The target was a BACON domain-containing protein from Bacteroidales.

Target sequence: MKRLNFFKLLSLVMFSIFSSCSTPSFEETIDGKQSDTIGLSINDTTVDSNGKQLTATTQGMNWKFSEIYDNSKMIEFDNQTTLPFSINGEWFSIVKQSETKFAINVSPNKTGKCRVLEIVMVDRNYSCRLNISQNK

Starting binder sequence: DEEIGEAIYRALSKILRRLRAYYYDNLGSEGARIAARIYNELDIISEAVKEYIRRREAERAAQ

All structures and binding outcomes here were computed predictions, not laboratory measurements.

## Candidate 1

The binder's first helix took three changes: E to S at position 6, I to R at 8 and Y to W at 9. The bottom line was much poorer predicted binding. Originally, E6 lay against target K73 and Y9 against target Y69 and M74, while I8 had no stable partner. The candidate could not be placed reliably. The larger tryptophan may have fitted badly, but its effect was not isolated.

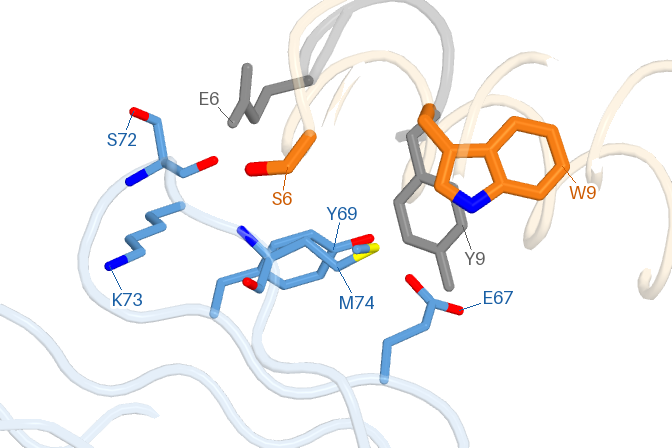
Y to W at 9 and E to S at 6 near target Y69, K73 and M74, with old side chains gray, new ones orange and target residues blue. Throughout, dashed lines are the polar contacts of just the one model drawn; the description keeps to bonds found in a majority of the models.

## Candidate 2

When D to N at position 25, R to D at 54 and E to D at 57 were introduced, the predicted complex was far weaker. Binder D25 had hydrogen-bonded to target Q34 and N125, R54 had formed a salt bridge with target E76, and E57 had grazed target K73. No dependable pose emerged. Aspartate at 54 plausibly turned attraction to E76 into repulsion.

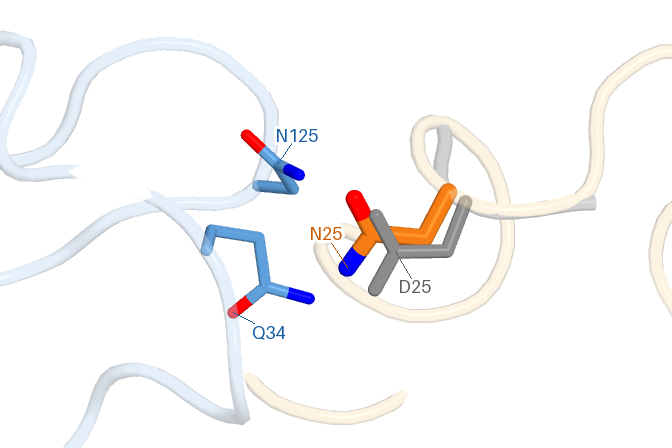
D to N at 25 beside target Q34 and N125.

## Candidate 3

With R to D at position 10, R to M at 17 and A to H at 21, the binder's modelled hold loosened sharply. Its R10 and R17 had formed salt bridges with target E118 and E67, respectively, and A21 had rested on target N125. Neither replacement for arginine could supply a positive charge, which may explain why no convincing complex formed.

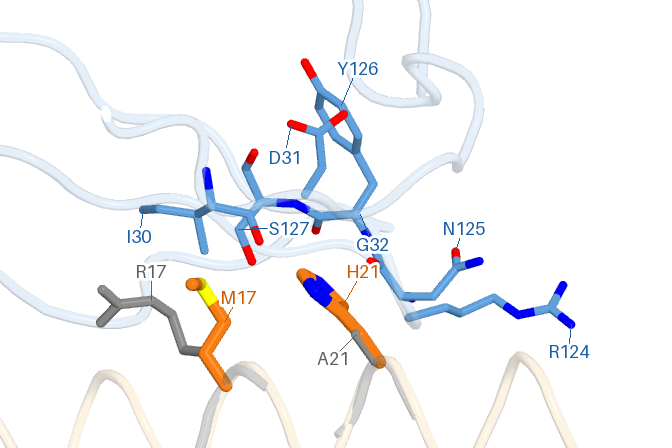
R to M at 17 and A to H at 21 near target I30, R124 and N125.

## Candidate 4

The verdict on Y to F at position 9, R to M at 17 and Y to S at 24 was much poorer predicted binding. Phenylalanine lacked the hydroxyl of binder Y9, methionine could not pair with target E67, and serine removed the ring that had covered target R124 and N125. The pose became uncertain, and any of these losses could have contributed.

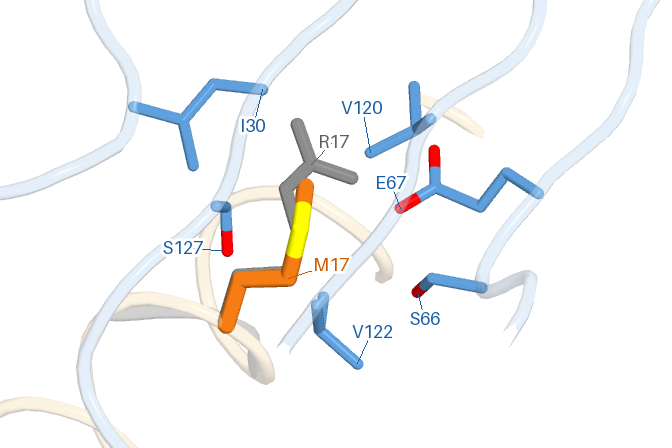
R to M at 17 near target E67, V120 and V122.

## Candidate 5

When I to E at position 4, E to S at 6 and L to E at 27 were introduced, the predicted complex was tighter. Binder S6 kept the contact with target K73 and added a hydrogen bond to the target's M74 backbone. In the binder's loop, E27 reached target R124 with a salt bridge that leucine could not make. Position 4 still had no stable partner.

Elsewhere, binder E57 paired with target K73, while binder E2 left target S72 and D25 lost its hydrogen bond to target Q34. The new polar contacts probably outweighed those losses. This candidate replaced the starting design as the incumbent.

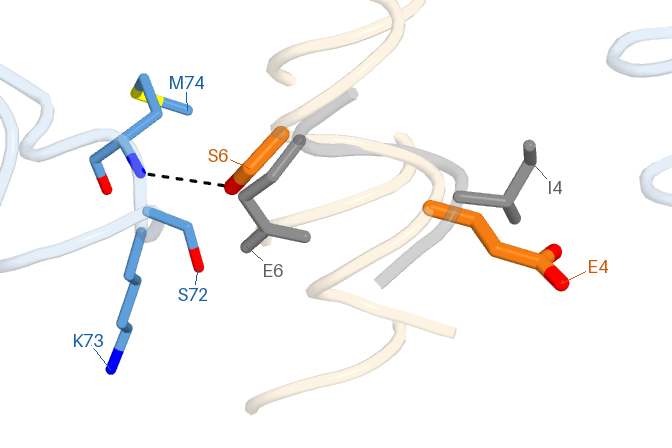
E to S at 6 and I to E at 4 near target S72, K73 and M74.

## Candidate 6

Given R to K at position 18, R to Q at 20 and A to R at 48, the modelled hold loosened greatly. Binder R18 had leaned on target F26, and R20 had hydrogen-bonded to the target's R124 backbone; A48 had no regular contact. Glutamine removed a positive charge close to target K64, yet no reliable pose survived. Arginine's reach may have mattered more than that repulsion.

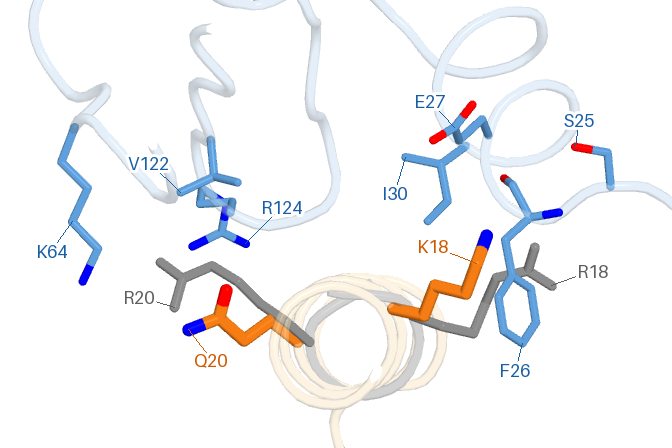
R to Q at 20 and R to K at 18 near target F26, K64 and R124.

## Candidate 7

The result of L to F at position 12, L to M at 42 and A to V at 48 was poorer predicted binding. None of these binder positions touched the target consistently, before or after. Binder R18 even gained a salt bridge with target D31, so the contacts did not explain the decline.

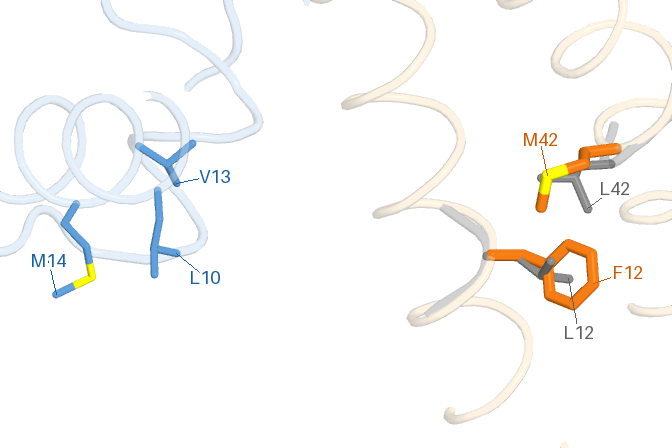
L to F at 12 and L to M at 42 near target L10, V13 and M14.

## Candidate 8

When K to L at position 14, K to R at 50 and I to V at 53 were introduced, the predicted complex was much weaker. Binder L14 found a new contact with target F26, and V53 stayed on target M74. R50, like the lysine, touched M74, and added salt bridges with target E76 and D78 and a hydrogen bond to the target's F77 backbone. The pose shifted, but these apparently favorable contacts left the outcome unexplained.

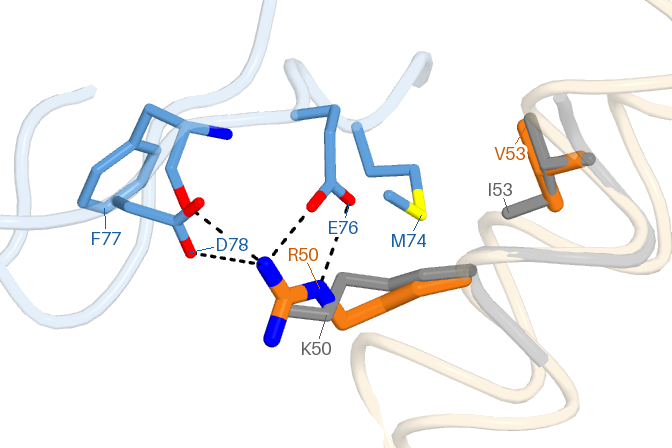
K to R at 50 and I to V at 53 near target M74, E76, F77 and D78.

## Candidate 9

With S to V at position 13, A to K at 21 and E to K at 27, the computed hold slackened severely. The binder adopted a different pose: position 13 moved from target E67 to K64, and position 21 from target N125 to M74. Binder K27 only brushed target D31. Reversing the charge that had paired with target R124 may have helped dislodge the original arrangement.

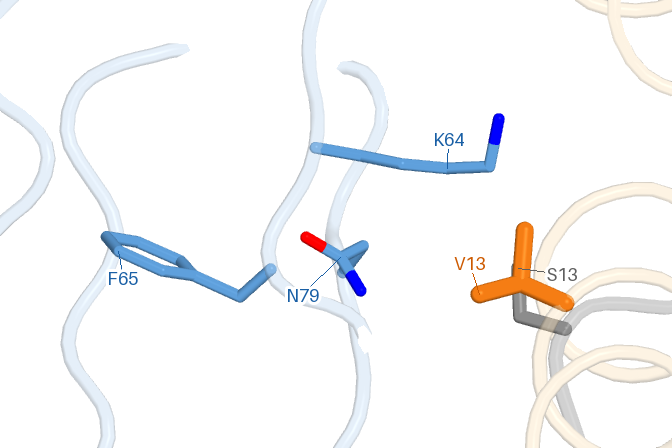
S to V at 13 near target K64, F65 and N79.

## Candidate 10

The bottom line on R to D at position 10, R to N at 17 and I to E at 53 was far poorer predicted binding. Both binder arginines that had paired with target glutamates were gone again, and a charge replaced the hydrophobic side chain against target M74. Each was a plausible reason for the lack of a credible pose.

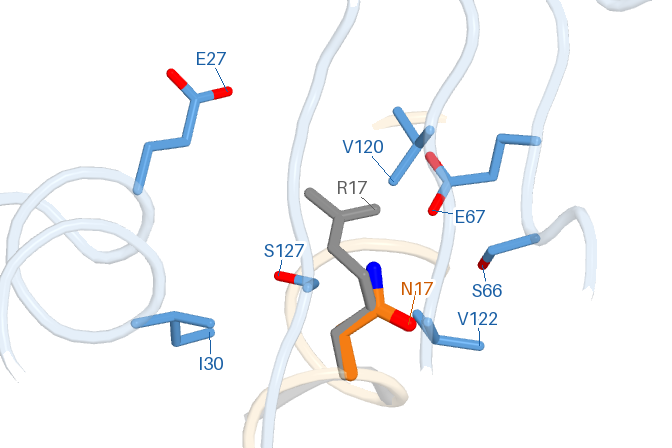
R to N at 17 near target E67, V120 and V122.

## Candidate 11

When K to E at position 14, E to G at 27 and Y to Q at 52 were introduced, the modelled complex was far weaker. Of the replaced binder residues, only E27 had a steady partner, target R124. Glycine removed that salt bridge and probably made the loop more flexible. The binder's placement became unreliable, although the other changes could have shared responsibility.

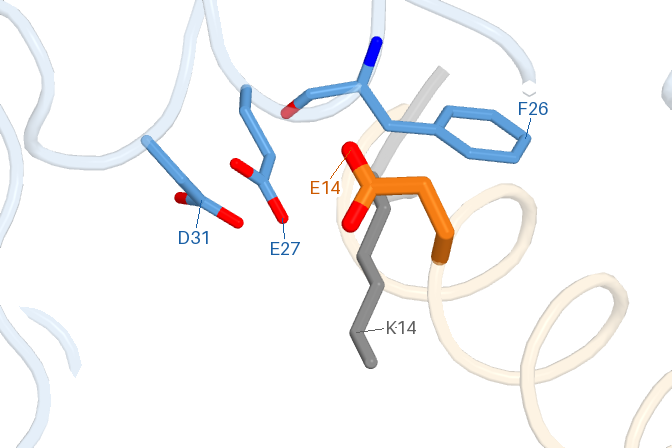
K to E at 14 near target F26, E27 and D31.

## Candidate 12

Once R to K at position 18, D to A at 25 and V to L at 49 were present, the predicted hold loosened drastically. Binder R18 had touched target F26, while V49 had no stable contact. Alanine could not reproduce the hydrogen bond from binder D25 to target N125. As in candidate 6, which also had lysine at 18, no trustworthy pose emerged, but neither candidate isolated that change.

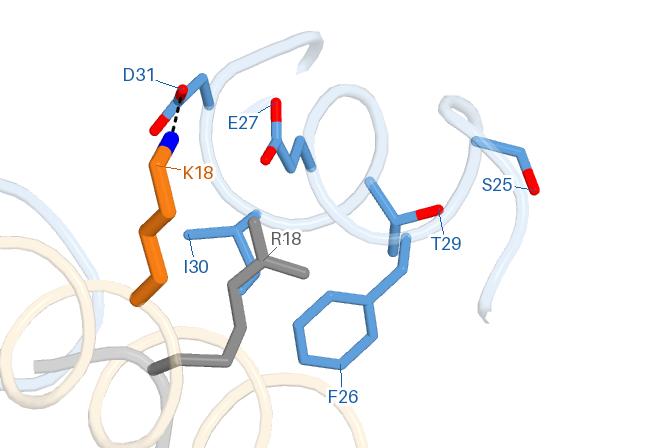
R to K at 18 near target F26, I30 and D31.

## Candidate 13

The outcome of I to R at position 38, R to E at 55 and E to R at 57, all in the binder's second helix, was improved predicted binding. Position 57 traded its salt bridge with target K73 for a hydrogen bond to the target's M74 backbone, which arginine's long side chain could donate. Positions 38 and 55 still lacked steady partners.

The pose shifted, settling binder Y22 against target F26 and D25 against target N125, while binder I15 left target I17. The gain may have reflected this overall fit. This candidate became the incumbent.

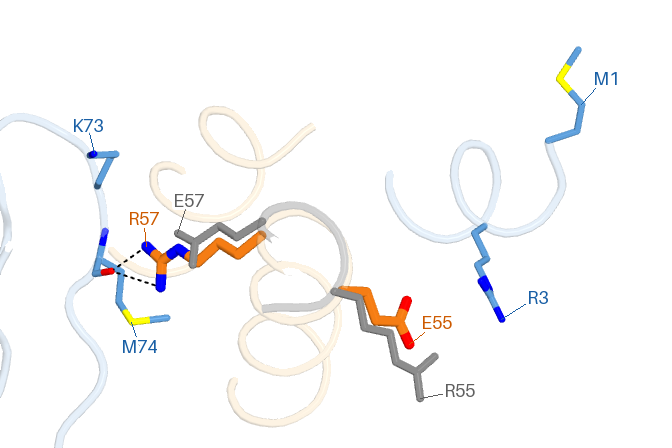
E to R at 57 and R to E at 55, with target M1, R3, K73 and M74.

## Candidate 14

When Y to D at position 9, R to E at 10 and A to V at 11 were introduced, the predicted complex was much weaker. Binder Y9 and R10 had both pressed against target Y69, with R10 also bonding to target E118 and the N71 backbone; A11 had no lasting contact. No reliable pose remained, plausibly because the acids sacrificed packing and repelled E118.

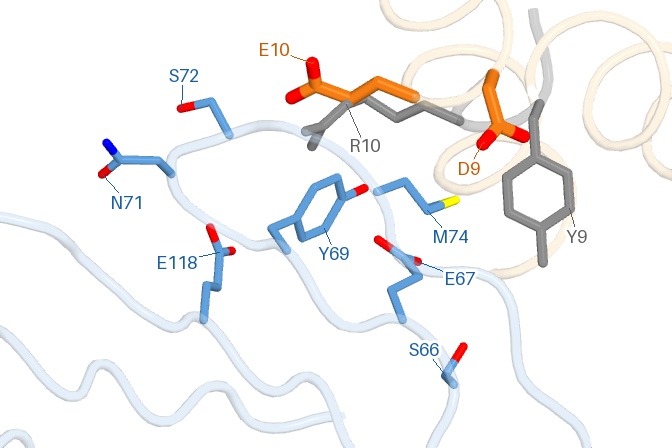
R to E at 10 and Y to D at 9 near target Y69, N71, M74 and E118.

## Candidate 15

With S to E at position 6, S to R at 13 and I to L at 53, the modelled hold loosened markedly. All three kept their target partners: K73 and the M74 backbone for position 6, E67 for 13, and M74 for 53. However, the pose shifted, and binder R10 lost its hydrogen bond to target N71 while D25 packed less against target N125. Despite some new contacts elsewhere, the bulkier residues at 6 and 13 may have displaced the helix.

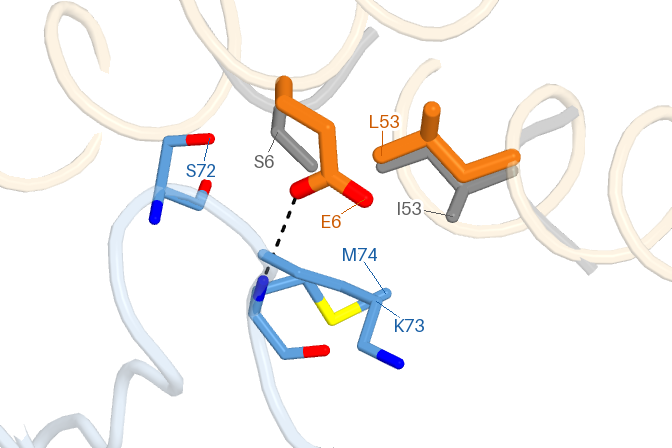
S to E at 6 and I to L at 53 near target S72, K73 and M74.

## Candidate 16

The verdict on R to E at position 17, A to S at 21 and D to R at 25 was much poorer predicted binding. Binder R17 had paired with target E67, which glutamate would probably repel. The other changes altered binder residues that had nestled against target N125. The candidate found no dependable placement.

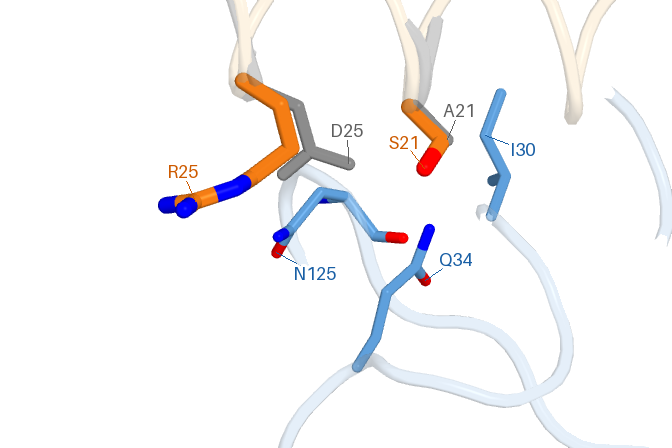
D to R at 25 and A to S at 21 near target I30, Q34 and N125.

## Candidate 17

When G to W at position 5, Y to M at 9 and A to H at 21 were introduced, the computed complex was far weaker. Binder G5 had no consistent contact. Methionine removed the ring against target Y69 and M74, and histidine may have crowded target N125. The pose was too uncertain to show which mattered.

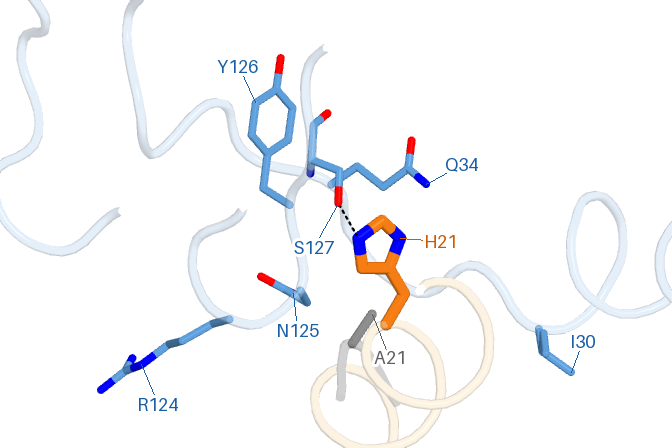
A to H at 21 near target R124, N125 and Y126.

## What the predictions favored

Candidate 13, which retained the changes from candidate 5, was the best design, with a confidently modelled interface and far better predicted binding than the start.

Final binder sequence: DEEEGSAIYRALSKILRRLRAYYYDNEGSEGARIAARRYNELDIISEAVKEYIRERRAERAAQ

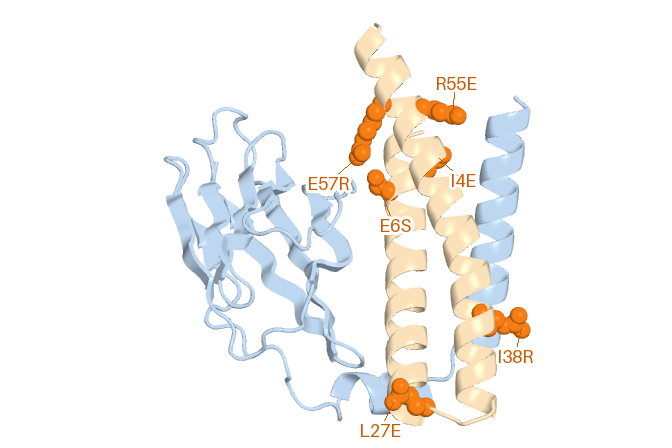
The final complex, with the target pale blue, the binder pale orange and side chains differing from the start as orange spheres.

Because changes always came in groups, individual preferences remained inferences. Along the binder's first helix, the predictions favored arginines at 10 and 17 facing target E118 and E67, tyrosine at 9 against target Y69 and M74, and small residues at 6, 13 and 21. Around target R124 and N125, they favored binder R20 for a backbone hydrogen bond, Y24 for packing, D25 as a hydrogen-bond acceptor and E27 for a salt bridge. Binder Y22 supplied an aromatic partner for target F26.

On the second helix, the favored arrangement placed K50 and hydrophobic I53 against target M74, R54 opposite target E76, and R57 within reach of the M74 backbone. The predictions argued against removing or reversing the charges at binder positions 10, 17, 27 and 54, replacing Y9, or enlarging positions 13 and 21. Additional salt bridges alone did not ensure better predicted binding.